Designing a minibinder against a bacterial DUF4440 domain-containing protein

A tyrosine is the landmark of the site on this target, a bacterial DUF4440 domain-containing protein. It sits where a strand gives way to a loop, offering a flat aromatic ring to lean against and a hydroxyl that can form hydrogen bonds.

The target sequence is: MNKTVENQIINAEECLRQAMLASDVTVLNELLAPEILITSHLGELLKKQDDIGAHESGLIKIHELEPSEQHIQIHGEVAIVSVRMKITGSYNGSPANGDFRFTRVWAVSSRGSWHIVAAHIGKIS

The starting design, a helical minibinder of 67 residues, is: NPLSPAERKRRAARRSKRMQKRIAKNAEENGHVDISEEEYEELRRLLAIAYGPWAVPQFLSWLAMLQ

The predicted pose of the binder on its target:
């Protein structure tokens, strides 16, 4: 049971990564819960539309999103992921690079698919 | 004739990009971010016009990444 769910989360995390690299707002809309709470590396609270709008408008572009040190904990219909992400990208055309640790909380939606209900971004350096 | 909403957005986007390039270049040369309150407020305004109010929280994140 945990291995099957763990594989679903591994696949969802990869789907999310590819969608971020491509700014695929259709997939991002499916993966992010409407009520998602995103805490930035400065402690700012962001909503779903803040993330979707940044991708859709071209405000942010991600060129490299390299995961490492991924940990997954399954708690029934909730999964907690902690993953290190080395990011190369741009914000409004200027370089925006960093090394971060993301904590994401995945939950099973009312439609039976996994979506992200919370995320916290911590800067490593 | 007044500028269309799309033209206003494009102008704001271009100016915001020039300002950010200058700020980023100066930060690289100085080793720290040095932005006046006037520059900060104007850039916030331009980003909101160009991209919407959601751009402002992400702008603060970008400034911190320049460190």
């Amino acid at each position: 049971m945990n291995k099957t769910v763990e594989n679903q989360i591994i696949n969802a995390e990869e789907c999310l990564r590819q969608a971020m690299l491509a700014s695929d707002v259709t997939v991002l809309n499916e993966l992010l819960a409407p009520e998602i709470l995103i805490t930035s590396h400065l402690g700012e609270l962001l909503k779903k539309q803040d993330d979707i709008g940044a991708h859709e408008s071209g405000l942010i572009k991600i060129h490299e999103l390299e995961p490492s040190e991924q940990h997954i904990q399954i708690h029934g219909e909730v999964a907690i992921v902690s993953v290190r992400m080395k990011i190369t990208g741009s914000y409004n055309g200027s370089p925006a690079n960093g090394d971060f640790r993301f904590t994401r909380v995945w939950a099973v939606s009312s439609r039976g698919s996994w979506h992200i209900v919370a995320a916290h971004i911590g800067k490593i350096s | 004739n007044p500028l269309s909403p799309a033209e206003r957005k494009r102008r704001a986007a271009r100016r915001s990009k020039r300002m950010q390039k200058r700020i980023a270049k100066n930060a690289e040369e100085n080793g720290h971010v040095d932005i006046s309150e006037e520059e900060y407020e104007e850039l916030r305004r331009l980003l909101a016009i160009a991209y919407g109010p959601w751009a402002v929280p992400q702008f603060l994140s970008w400034l911190a990444m320049l460190q």

All the structures here, and every verdict on whether a mutation helps, hurts or leaves binding alone, come from computation rather than measurement.

The tyrosine is the target's Tyr91, and its neighbor in the loop is Asn92. At the start, the binder meets Asn92 with Ser16, Lys17 and Gln20 from helix 1 and Tyr51 from helix 2. Helix 3 supplies most of the remaining interface, touching the target's Tyr91, a helix around Asp50 and strand residues such as Glu44 and Phe100. Each variant is made from the best design so far and compared with it.

The first variant, Trp54Arg in helix 3, is predicted to bind worse than the starting design. The tryptophan lies against Asp50, Gly53 and Ala54 of the target's helix, where small residues leave room for a broad ring. Arginine touches Gln49 and Asp50 instead, and leaving the glycine and alanine uncovered probably accounts for the loss.

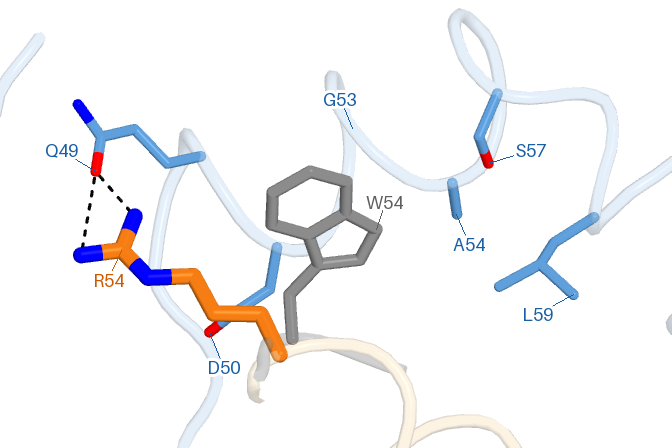
Trp54Arg, with the old side chain in gray, the new one in orange, and target residues including Gln49, Asp50, Gly53 and Ala54 in blue. These views use one predicted model apiece and draw its polar contacts as dashes; the text goes by what most predictions agree on, which may be fewer bonds.

Gln58Phe, also in helix 3, is predicted to be neutral. Glutamine hydrogen-bonds to the backbone of the target's Asp50 and rests against Tyr91. Phenylalanine gives up that bond but contacts the target's Asp50, Ala54, Ile60 and Tyr91, while the binder's Gln20 gains a hydrogen bond to the Tyr91 backbone. The gains and the loss seem to cancel, and Gln58 stays.

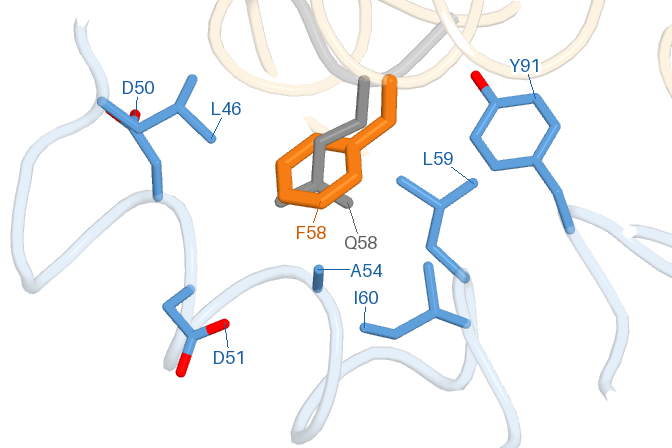
Gln58Phe among the target's Asp50, Ala54, Ile60 and Tyr91.

Further along that helix, Leu60Arg is predicted to boost binding. Leucine puts a hydrocarbon side chain against the target's acidic Glu44, whereas arginine forms a salt bridge with it. The binder's Gln20 also gains a hydrogen bond to the backbone of the target's Tyr91, but the charge pair is the more direct explanation. This variant becomes the best design so far.

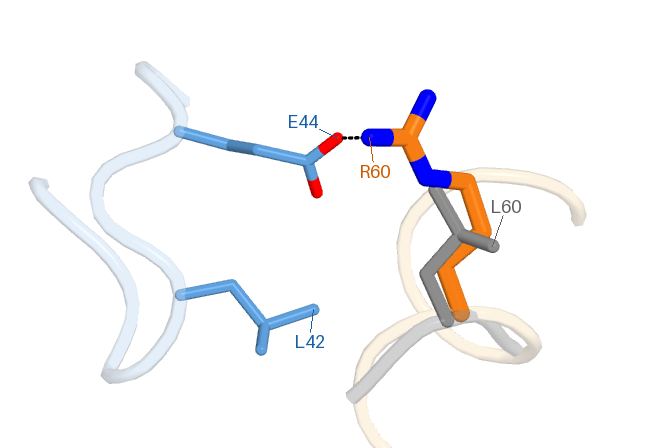
Leu60Arg beside the target's Leu42 and Glu44.

With Arg60 in place, Trp54Arg is tried again and is predicted to be deleterious. In this design the tryptophan covers the target's Ser57 and Leu59 as well as Asp50, Gly53 and Ala54. Arginine leaves all of them for Gln49 and makes no salt bridge with Asp50, so a nearby acid does not guarantee a partner for a positive charge.

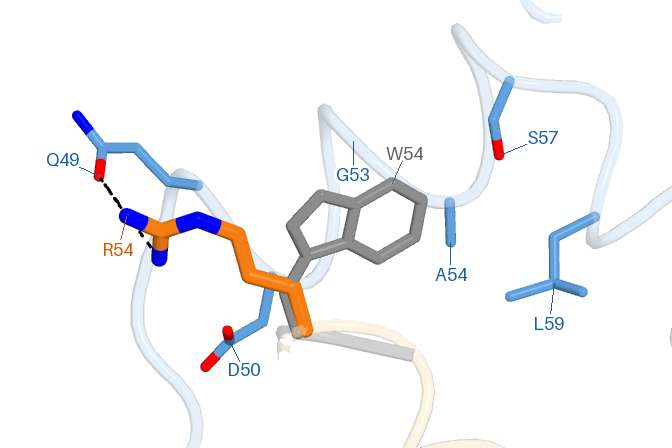
Trp54Arg with the target's Gln49, Asp50, Gly53, Ala54, Ser57 and Leu59.

Arg60Met makes the design far less likely to bind, by the model. Methionine is long and flexible enough to stay in contact with the target's Glu44, but it has no charge and the salt bridge disappears. Together with the original leucine, this suggests that simply touching Glu44 is worth much less than pairing with it.

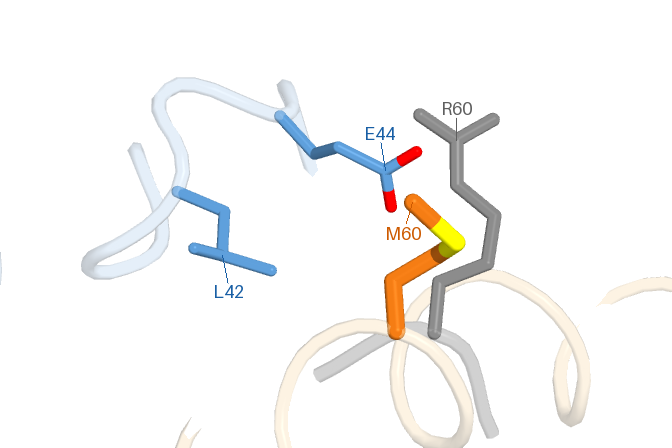
Arg60Met next to Leu42 and Glu44 of the target.

Phe59Arg, in helix 3, is predicted to diminish binding sharply. The phenylalanine lies against the target's Tyr91 and hydrogen-bonds to it through its own backbone. The arginine variant cannot be placed reliably on the target, so its contacts are unknown. A charged group may be poorly tolerated where a nonpolar side chain meets the tyrosine.

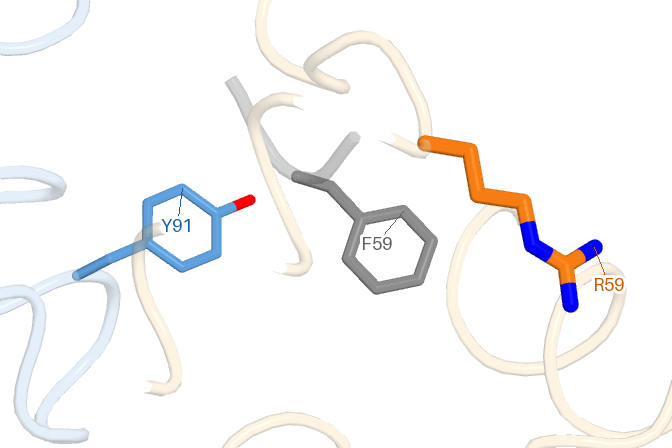
Phe59Arg near the target's Tyr91, with the variant laid onto the earlier design's pose.

In helix 1, Lys17Thr is predicted to be strongly deleterious. The long lysine rests against the target's Asn92, which threonine hardly reaches, and the binder's Trp54 loses contact with the target's Ser57. Threonine is also branched close to the backbone and less comfortable in a helix, which may add to the cost.

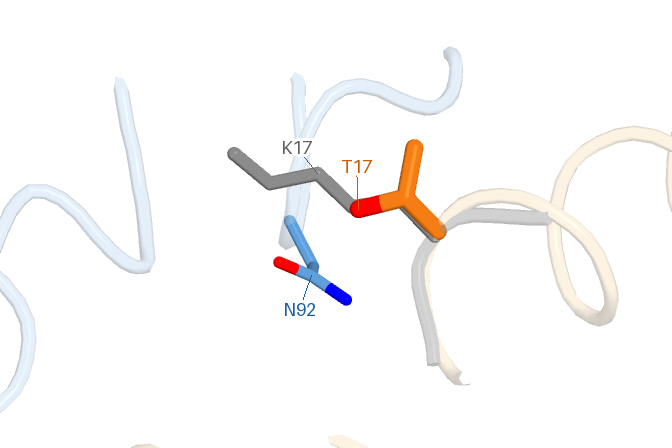
Lys17Thr beside the target's Asn92.

The variant carrying Ala55Trp in helix 3 is predicted to bind much more weakly. Its backbone hydrogen bond to the target's Tyr91 survives, and the binder's Gln58 even gains contact with the target's Ile60. However, the binder's Gln20 loses its bond to the Tyr91 backbone, and Trp54 comes away from the target's Ala54 and Ser57. The bulky ring appears to disturb its neighbors without adding a contact of its own.

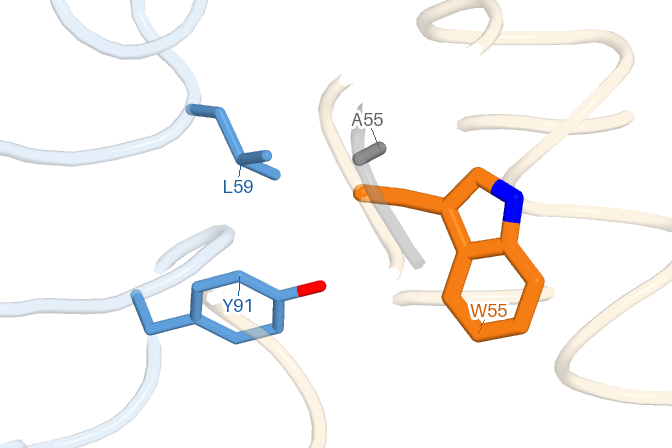
Ala55Trp with the target's Leu59 and Tyr91.

Lys17Phe is predicted to diminish binding. The ring settles against the target's Gly93 instead of Asn92, and the binder's Gln58 loses its contact with the target's Leu59. Touching the next residue of the loop apparently does not replace what lysine provides.

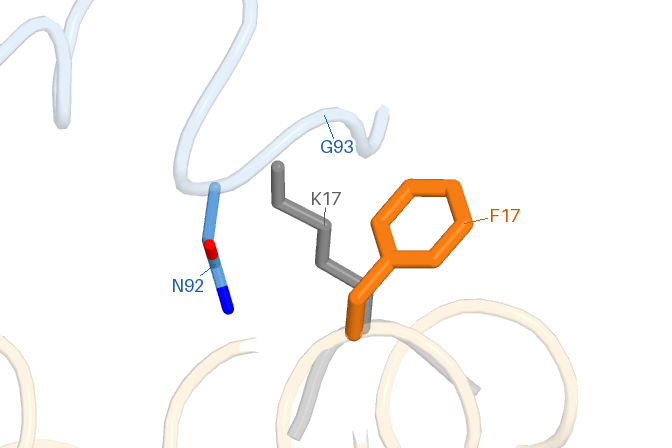
Lys17Phe alongside Asn92 and Gly93 of the target.

Reversing a charge with Arg60Glu gives a design that is predicted to bind worse. The salt bridge to the target's Glu44 is gone, and the new glutamate only grazes Leu42. The binder's Gln20 also loses its bond to the Tyr91 backbone, and Gln58 its contact with the target's Leu59. Losing the charge pair fits both this result and the methionine one, though the contacts do not explain why glutamate suffers less.

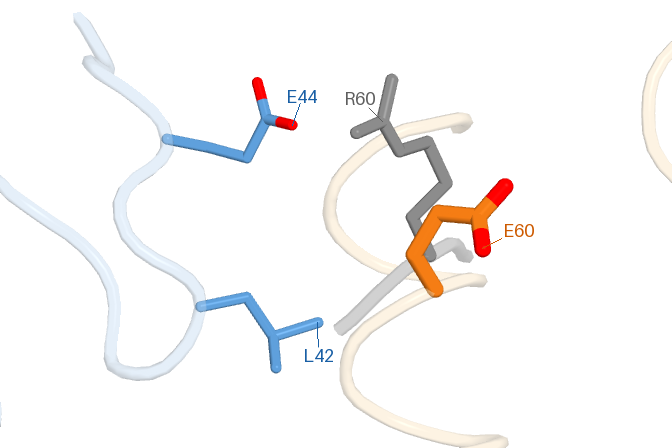
Arg60Glu near the target's Leu42 and Glu44.

With Lys17His, the design is less likely to bind, by the model. Histidine trades lysine's packing for a hydrogen bond to the backbone of the target's Asn92 and a contact with Gly93. Meanwhile the binder's Trp54 loses the target's Ala54, Ser57 and Leu59. A new hydrogen bond can look attractive locally and, as seems to happen here, be outweighed by losses elsewhere.

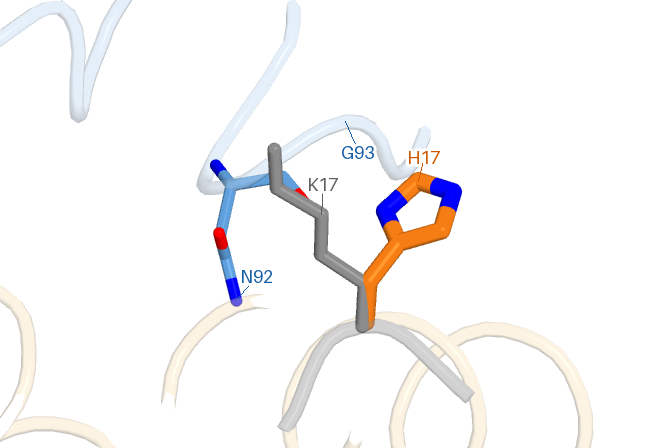
Lys17His with the target's Asn92 and Gly93.

Ser16Glu, in helix 1, is predicted to be highly deleterious. Serine hydrogen-bonds to the target's Asn92, while the glutamate variant yields no trustworthy arrangement of the complex. A longer, charged side chain may not fit beside this loop, but there are no contacts to confirm it.

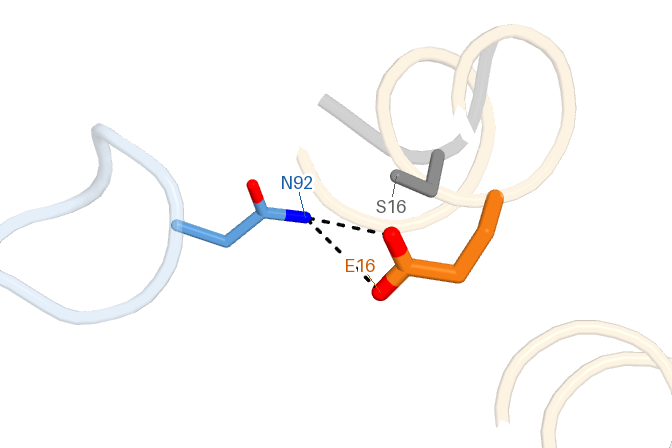
Ser16Glu and the target's Asn92.

The Lys17Glu variant is predicted to bind far worse. Glutamate only brushes the target's Asn92 and Gly93. Elsewhere, the binder's Tyr51 stops packing against Asn92, Gln20 loses its bond to the Tyr91 backbone, and Gln58 parts from the target's Leu59. No replacement tried at position 17 reproduces lysine's packing against Asn92, and the two that scarcely reach the loop fare worst.

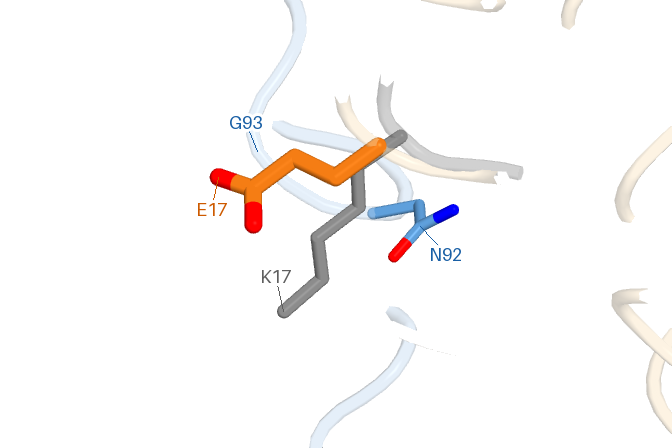
Lys17Glu beside Asn92 and Gly93 of the target.

Trp54His is predicted to leave binding about the same. Histidine keeps the contacts with the target's Asp50, Gly53 and Ala54. It no longer reaches Leu59, but it hydrogen-bonds to Ser57 and the Gly53 backbone. A smaller ring can apparently make up for lost area with polar contacts. With no clear gain, the design keeps Trp54.

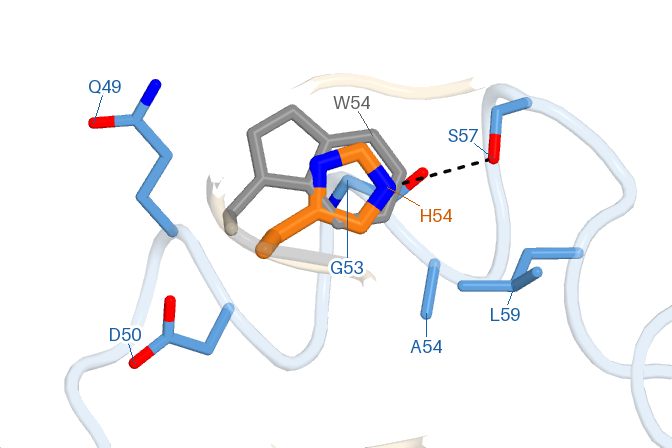
Trp54His with the target's Asp50, Gly53, Ala54 and Ser57.

Phe59Leu is predicted to be beneficial. Like phenylalanine, leucine lies against the target's Tyr91 and keeps the backbone hydrogen bond to it, so the contacts do not explain the gain. Leucine may fit the space more easily or favor the helix more, while remaining nonpolar, unlike the arginine tried here. The best design so far now carries Leu59 and Arg60.

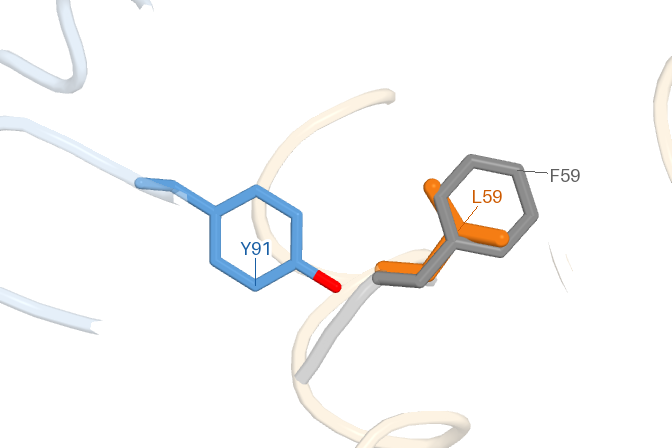
Phe59Leu next to the target's Tyr91.

On that background, Trp54Lys is predicted to bind more weakly. Lysine leaves the target's Asp50, Gly53 and Ala54 for Gln49. The binder's Gln58 also shifts from the target's Leu59 to Ile60, and Met65 loses the target's Asn97. As with arginine, a flexible, positively charged chain seems a poor substitute for a flat ring on this patch.

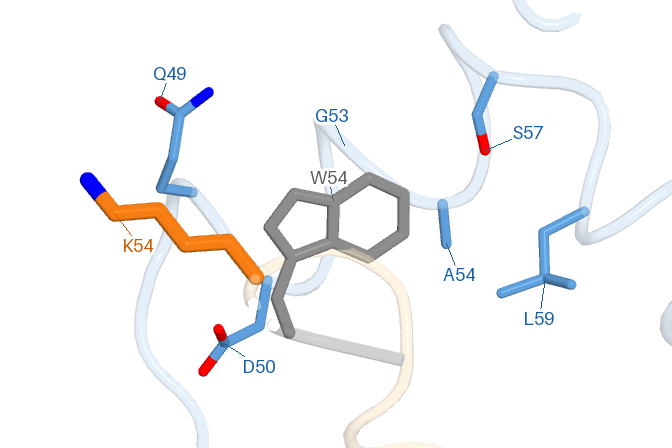
Trp54Lys with the target's Gln49, Asp50, Gly53 and Ala54.

Tyr51Gly, in helix 2, is predicted to diminish binding greatly. The tyrosine touches the target's Leu59 and Asn92 and hydrogen-bonds to the latter. Glycine makes only a glancing contact with the target's Ser57, and the binder's Met65 loses Asn97. Removing the side chain is probably the main cost, though glycine may also loosen the helix.

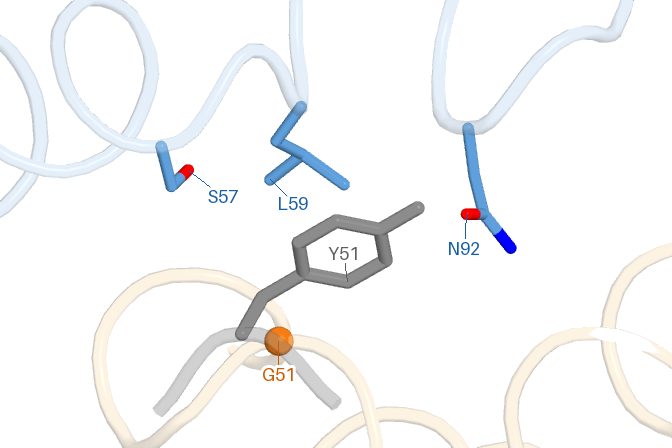
Tyr51Gly among the target's Ser57, Leu59 and Asn92.

Trp62Ile in helix 3 leaves the design much less likely to bind, by the model. Tryptophan spans the target's Tyr91, Ser94 and Ala96 and hydrogen-bonds to the Pro95 backbone, while isoleucine keeps only Tyr91. The binder's Leu47 loses Tyr91 and Asn92, and its Gln58 replaces Pro57 against the target's Leu46. New hydrogen bonds from the binder's Ser61 to the target's Ser40 and Glu44 evidently cannot make up for the indole's reach and its hydrogen bond.

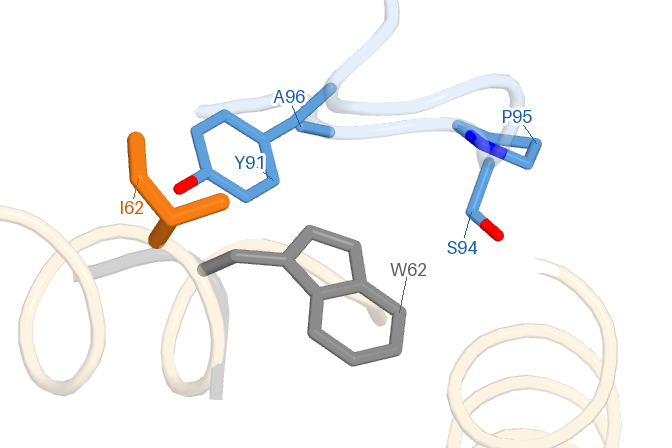
Trp62Ile with the target's Tyr91, Ser94, Pro95 and Ala96.

The variant with Leu47His in helix 2 is predicted to bind much more tightly. Leucine sits against the target's Tyr91 and Asn92, whereas histidine both touches Tyr91 and hydrogen-bonds to it. A polar ring plausibly suits the tyrosine's mixed aromatic and polar character. The gain comes even though the binder's Ser16 loses its bond to Asn92, and Gln20 loses both its packing and its bond with Tyr91. His47 is kept.

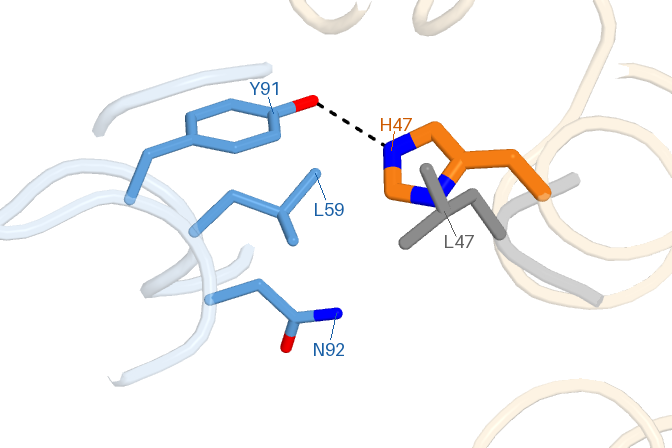
Leu47His with the target's Leu59, Tyr91 and Asn92.

The best design overall combines Leu47His, Phe59Leu and Leu60Arg. It is predicted to bind far better than the starting design, and its interface is modelled with confidence.

Its sequence is: NPLSPAERKRRAARRSKRMQKRIAKNAEENGHVDISEEEYEELRRLHAIAYGPWAVPQLRSWLAMLQ

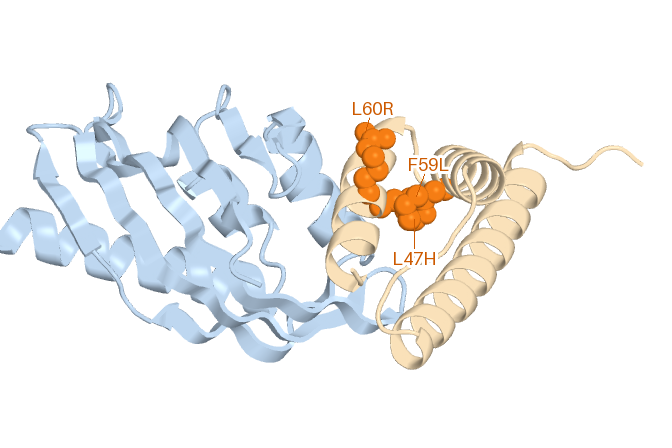
The whole final complex, with the target in pale blue, the binder in pale orange and the side chains that differ from the start as orange spheres.

The predictions favor a binder that surrounds the target's Tyr91 with both packing and hydrogen bonds. That means histidine at binder position 47, a nonpolar residue at 59, with leucine preferred to phenylalanine, and tryptophan at 62 to reach onward to the target's Ser94, Pro95 and Ala96. Position 58 accepts glutamine or phenylalanine. Beside the target's Asn92, they favor the binder's long Lys17 and its Tyr51. Further out, they favor arginine at 60 to pair with the target's Glu44, and a flat ring at 54, either tryptophan or histidine, over the target's Gly53 and Ala54. The binder's Gln20, Pro57, Ser61, Ala64 and Met65 also make contacts, but their preferences are untested.

The changes to avoid, by the same predictions, are arginine or lysine at binder position 54, arginine at 59, glutamate at 16, and a nonpolar or acidic residue at 60. Every tested replacement of Lys17 is disfavored too, as is putting a bulky side chain in place of Ala55 or stripping the rings from Tyr51 and Trp62.